Biochemist: Which surface of the target, a plasmid stabilization protein from Flavobacteriales, does this nanobody cover?

The target sequence is MKREVVITPRAKMEVEEIFNYLETKWNNEVKRKFSNKINSTIQLIVENPELFPISSINKKIRKVVISKQTSLFYHYNIKHIVIVSVFDTRQNPNKLKDLK

The starting nanobody, numbered sequentially along its chain, is DVQLVESGGGLVQPGGSLRLSCAASGFTFSDYAMGWFRQAPGKEREFIGAILWFGFFPFYAVSEWGRFTISRDNSKNTLYLQMNSLRPEDTAVYYCAANNGGSISGPDAYDYWGQGTLVTVSS

Predicted starting complex, target first:
Amino acid sequence: MKREVVITPRAKMEVEEIFNYLETKWNNEVKRKFSNKINSTIQLIVENPELFPISSINKKIRKVVISKQTSLFYHYNIKHIVIVSVFDTRQNPNKLKDLK
Amino acid sequence: DVQLVESGGGLVQPGGSLRLSCAASGFTFSDYAMGWFRQAPGKEREFIGAILWFGFFPFYAVSEWGRFTISRDNSKNTLYLQMNSLRPEDTAVYYCAANNGGSISGPDAYDYWGQGTLVTVSS
């Protein structure tokens, strides 16, 4: 049974902020490449949710490096893969303590 | 008020192609993930794929790799499904749906639904 992919309100907001930045400071091609990386990463997680390492923040949350400045955080169960944050790793790591 | 209206369904021979459209109104189209689903007679509604609000690359159910292409045109508030190499088992009512968050592959997360367009693949 395929797990459903859930994007939390926090993760959606964070992606929108990144894309607004990329649109404003760069161009649509940079935005497109980042979108491709997020989509391909989610596809890999669907195929093998144990592929990426457990984060140092929470034993249930796994971390995937998307780019030098950005990481994707997720957890999963038998029914769902939950993308909980797409986060600029230079921000205060205490923001990650509330991840579900 | 929110409306999603599918069009482009019809009768097509095996191996043929068809392009479905979904015209959207009554909400900010660019804020929503858009999905395509289908339901064959006697079967549960099946996820085909979705294109997220940032709009560049769709996410597909694994079984549909290579034959179907989802795209969106935010300037026209329209979602598309290009279907190639059609087979009789693709016969179904095809639905578009809109999701402002949550599961992109689960139908329960989709807030708005079209009424569907019938695709029949038969010799």

Structural biologist: The modelled site spans two helices and the neighbouring strands, mixing hydrophobic and polar side chains. Every structure and every verdict on binding here comes from computation rather than measurement. The starting nanobody has no reliable placement on the target.

Biochemist: The first step makes F54G and F56D in the binder's CDR2. What happens?

Structural biologist: The pair ties with the start in silico and is dropped. Two aromatic rings give way to glycine and an acid, but neither design docks convincingly.

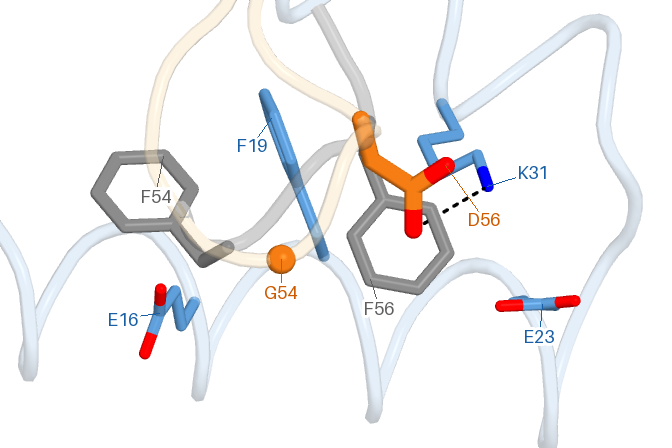
F54G and F56D near target E16, F19, E23 and K31, with the old binder laid onto the new pose, old side chains gray, new ones orange and target residues blue. Only one of the repeated predictions is pictured each time, with dashes for its possible hydrogen bonds; the text goes by what most predictions agree on, which may be fewer bonds.

Biochemist: What about G102F, in CDR3?

Structural biologist: It also comes out level, so the start remains the current lead. Adding a ring to this loop leaves the placement unresolved.

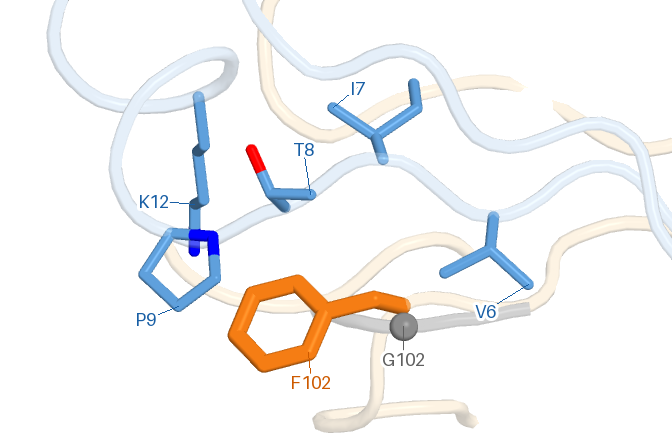
G102F beside target V6, I7, T8, P9 and K12.

Biochemist: And F56L with S103L?

Structural biologist: That variant underperforms in silico. It puts a leucine in both CDR2 and CDR3, but there are no trustworthy contacts to explain the decline.

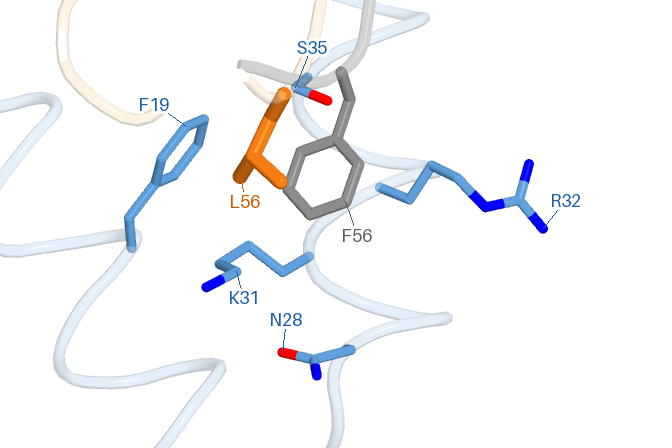
F56L near target F19, N28, K31, R32 and S35.

Biochemist: How do N100Q and S105H fare?

Structural biologist: They underperform the start in silico. Both enlarge polar CDR3 side chains, and with docking still uncertain, the cause is unclear.

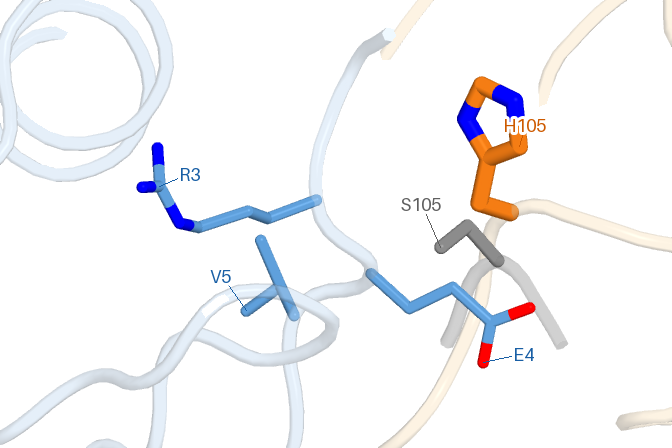
S105H near target R3, E4 and V5.

Biochemist: What comes of S103N with S105T?

Structural biologist: This pair outperforms the start in silico and becomes the current lead. A defined interface appears: binder N103 hydrogen-bonds to target E4 and rests against V6, while binder T105 touches target V5 and hydrogen-bonds to its backbone. Asparagine reaches farther than serine, and threonine adds a methyl while keeping a hydroxyl. Both plausibly suit a strand offering polar and hydrophobic partners, though their contributions cannot be separated.

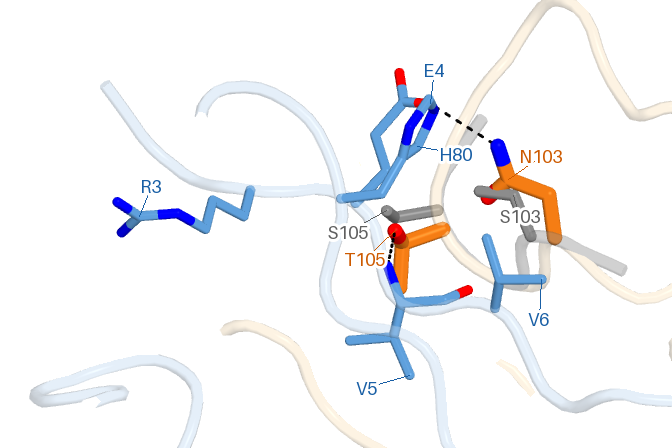
S103N and S105T with target R3, E4, V5, V6 and H80.

Biochemist: Back in CDR2, what does F54S do?

Structural biologist: It outperforms the current lead in silico and is kept. The phenylalanine had no stable partner, whereas serine makes side-chain and backbone hydrogen bonds with target E16. A hydroxyl probably suits that carboxylate better than a ring does. Elsewhere, binder Y60 gains a backbone hydrogen bond to target N39, and binder F59 loses touch with target V5 and Q43.

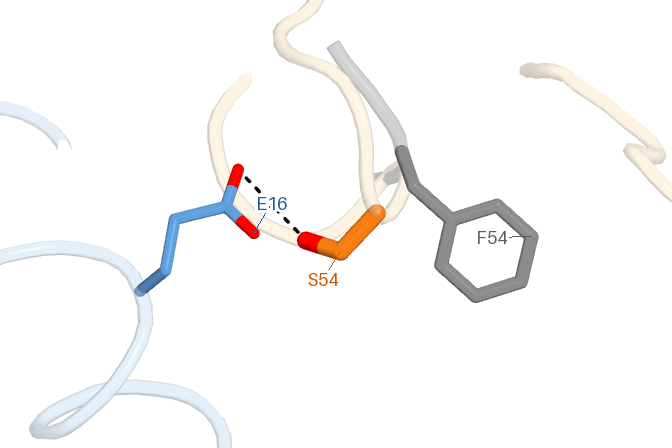
F54S beside target E16.

Biochemist: And G102A?

Structural biologist: The prediction is essentially unchanged, so glycine stays. Either residue hydrogen-bonds to target I7 backbone to backbone, which needs no side chain. A new contact between binder W65 and target S40 brings no evident benefit.

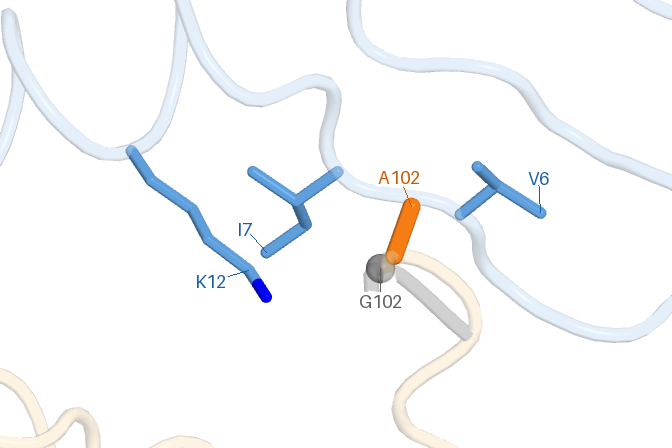
G102A with target V6, I7 and K12.

Biochemist: What about L52V in CDR2?

Structural biologist: It is another draw in silico, and leucine stays. Leucine only grazes target E16, and the shorter valine only grazes target I7, so little seems at stake, even though binder F59 regains target V5.

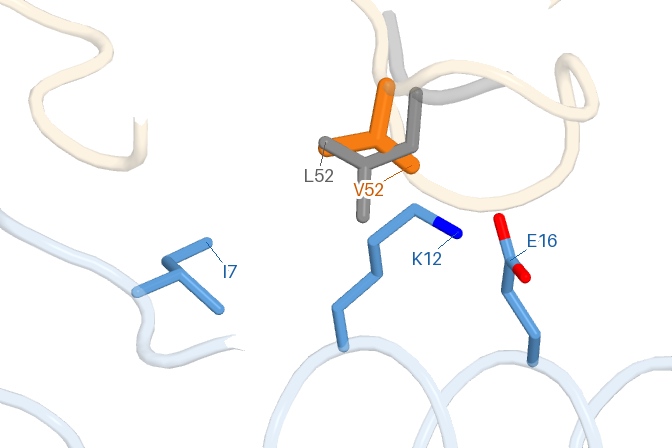
L52V among target I7, K12 and E16.

Biochemist: How does F56Y with F59N compare?

Structural biologist: It underperforms by a wide margin in silico, and the docking becomes unreliable. In the current lead, binder F56 lies against target F19, N20, E23 and K31, and binder F59, also in CDR2, against target N39 and I42. A small amide may cover I42 poorly, but the added hydroxyl at 56 could matter too.

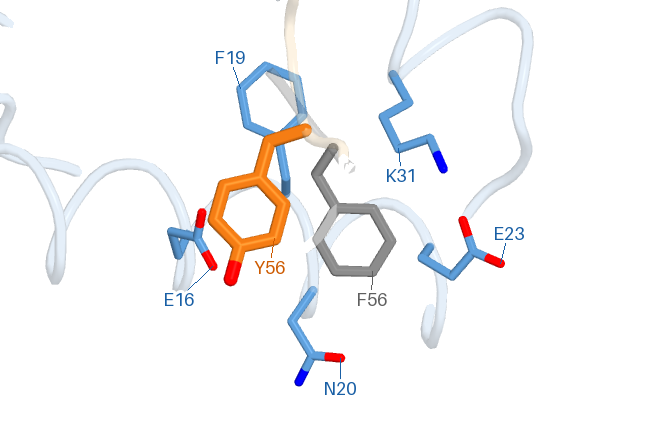
F56Y near target E16, F19, N20, E23 and K31, with the variant laid onto the earlier design's pose.

Biochemist: And F56D with N103L?

Structural biologist: In silico, these underperform severely, leaving no dependable placement. Aspartate replaces a ring with negative charge near target F19 and E23, and leucine cannot reproduce the side-chain hydrogen bond to target E4. Either could be responsible.

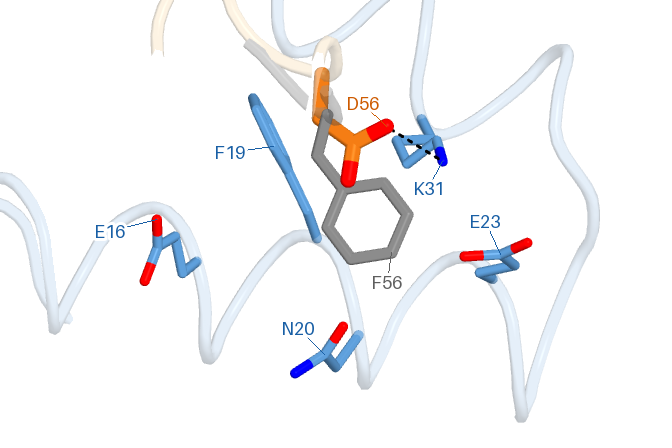
F56D near target E16, F19, N20, E23 and K31.

Biochemist: What happens with F59H and N103V?

Structural biologist: This step also underperforms heavily in silico, and the defined interface is lost. Histidine is a more polar partner for target I42, while valine has no amide to offer target E4. Both are plausible costs, and neither is isolated.

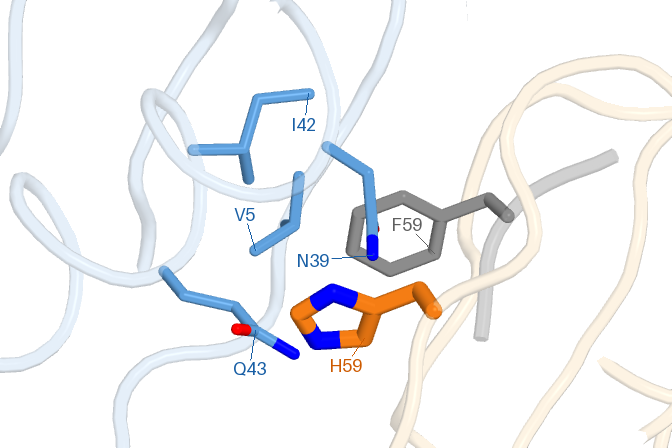
F59H near target V5, N39, I42 and Q43.

Biochemist: What about A33I, in CDR1, with F56G?

Structural biologist: Together they outperform the current lead in silico, and both carry forward. The contacts do not explain why. Neither residue at binder position 33 has a consistent partner at this stage, and glycine trades the ring's packing for glancing contact with target F19, K31 and S35. The ring at 56 is evidently dispensable here.

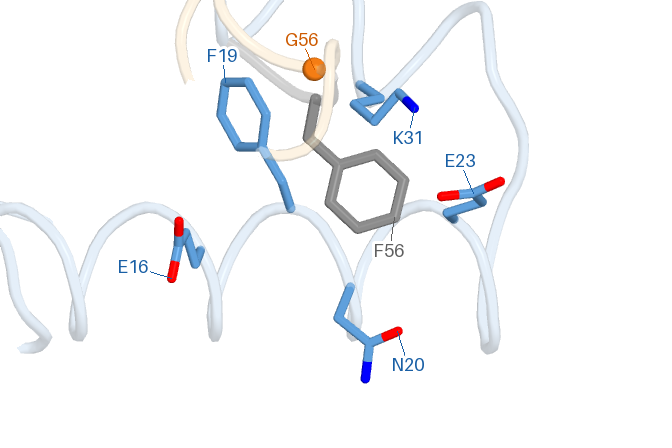
F56G near target E16, F19, N20, E23 and K31.

Biochemist: And L52N with G56L?

Structural biologist: The variant underperforms sharply in silico and no longer docks reliably. Binder L52 was brushing target I7, and binder G56 was brushing target F19, K31 and S35. Polarity at 52 may be unwelcome, or leucine at 56 may restrict a loop shape that glycine allows.

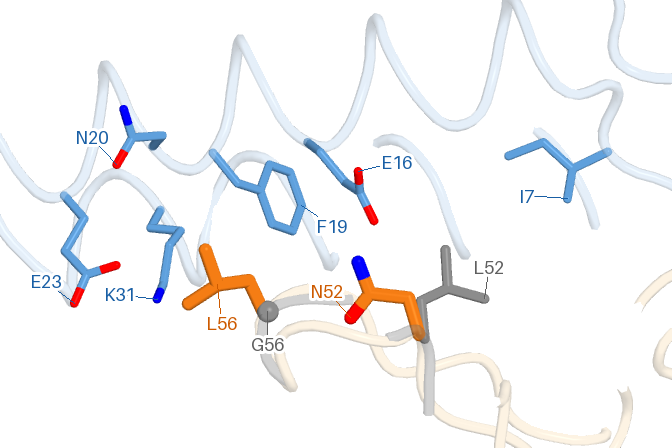
L52N and G56L near target I7, E16, F19, N20, E23 and K31, with the variant laid onto the earlier design's pose.

Biochemist: How do W53P and G102A fare?

Structural biologist: They outperform in silico, giving a new current lead. Proline touches target K12 as tryptophan did, and alanine keeps the backbone bond to target I7. Binder L52 now settles against target K12, V15 and E16, while binder I104 loses its packing with target I7. Since G102A alone was neutral, proline reshaping CDR2 is the likelier cause, although that comparison involved an earlier lead.

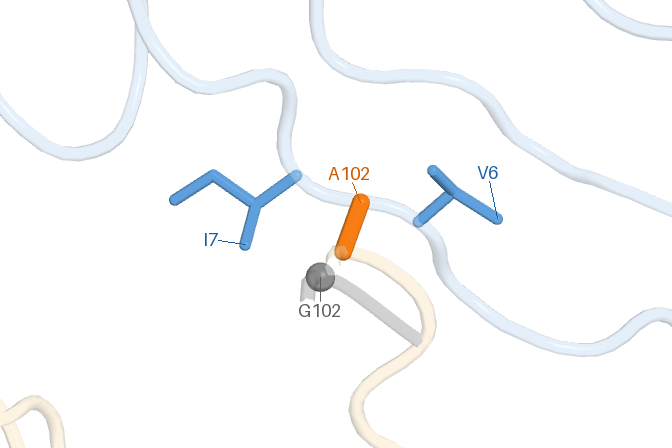
G102A beside target V6 and I7.

Biochemist: What follows from P53S with N103R?

Structural biologist: That combination underperforms greatly in silico, despite attractive contacts. Serine hydrogen-bonds to target K12 and, through the backbone, to E16. Arginine forms a salt bridge with target E4, replacing asparagine's hydrogen bond and its contact with V6. Binder F57 gains target F34 and S35, and binder P58 gains target F19. However, binder S54 and I104 lose packing against target E16 and V5, respectively. Perhaps the loops fit less well, but the contacts do not clearly account for so large a drop.

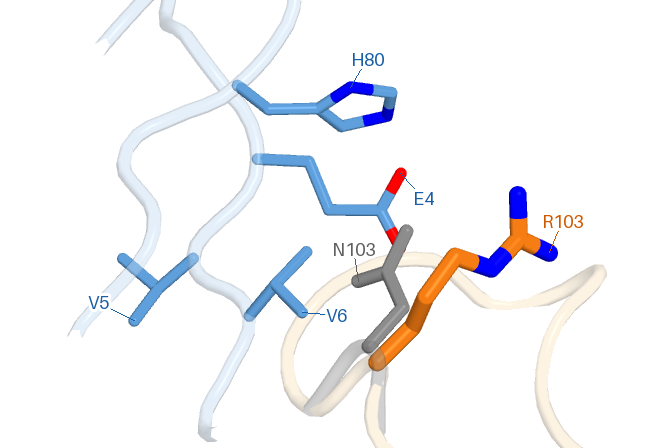
N103R with target E4, V5, V6 and H80.

Biochemist: And P58A, in CDR2?

Structural biologist: Alanine outperforms proline in silico, and the substitution is kept. The backbone hydrogen bond to target N39 persists, while binder F57, F59 and W65 gain contact with target S35, Q43 and N39, respectively. Releasing proline's constraint may let these residues settle against the helix.

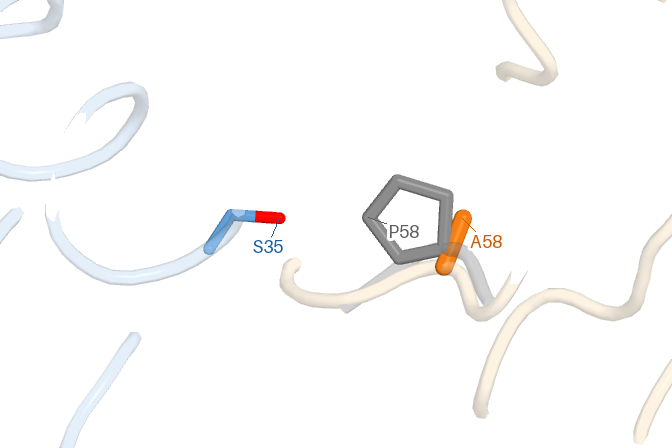
P58A near target S35.

Biochemist: Which design is best overall?

Structural biologist: The one from that last step, which far outperforms the start in silico and has a confidently predicted interface. It carries A33I, W53P, F54S, F56G, P58A, G102A, S103N and S105T.

Its sequence is DVQLVESGGGLVQPGGSLRLSCAASGFTFSDYIMGWFRQAPGKEREFIGAILPSGGFAFYAVSEWGRFTISRDNSKNTLYLQMNSLRPEDTAVYYCAANNGANITGPDAYDYWGQGTLVTVSS

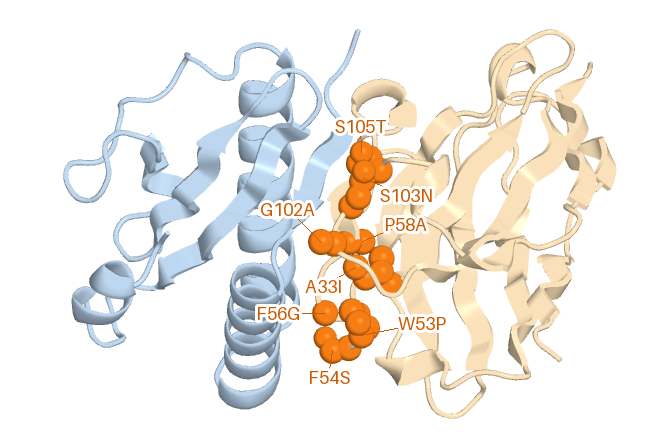
The whole final complex, with the target pale blue, the binder pale orange and side chains that differ from the start as orange spheres.

Biochemist: So what does this target want from a binder?

Structural biologist: Along the target strand, the predictions favor backbone pairing, with binder A102 bonded to target I7 and binder I104 to target V5. They also favor modest polar side chains alongside: asparagine at 103 for target E4 and threonine at 105 for the V5 backbone.

On the helices, they favor a small hydrogen-bond donor at binder position 54 for target E16, with hydrophobic packing nearby. Binder I33, L52 and P53 together cover target K12, V15 and E16. Binder F57 meets target V15, F19, S35 and I38, and binder F59 meets target V5, N39, I42 and Q43. Alanine is preferred to proline at 58, and the binder's framework extends the interface through Y60, V62 and W65, around target N36, N39 and Q43.

The predictions argue against aliphatic residues or arginine at 103, polar replacements at 52 or 59, and giving up P53 for serine or G56 for leucine. Each of those warnings rests on paired substitutions, so none is established alone.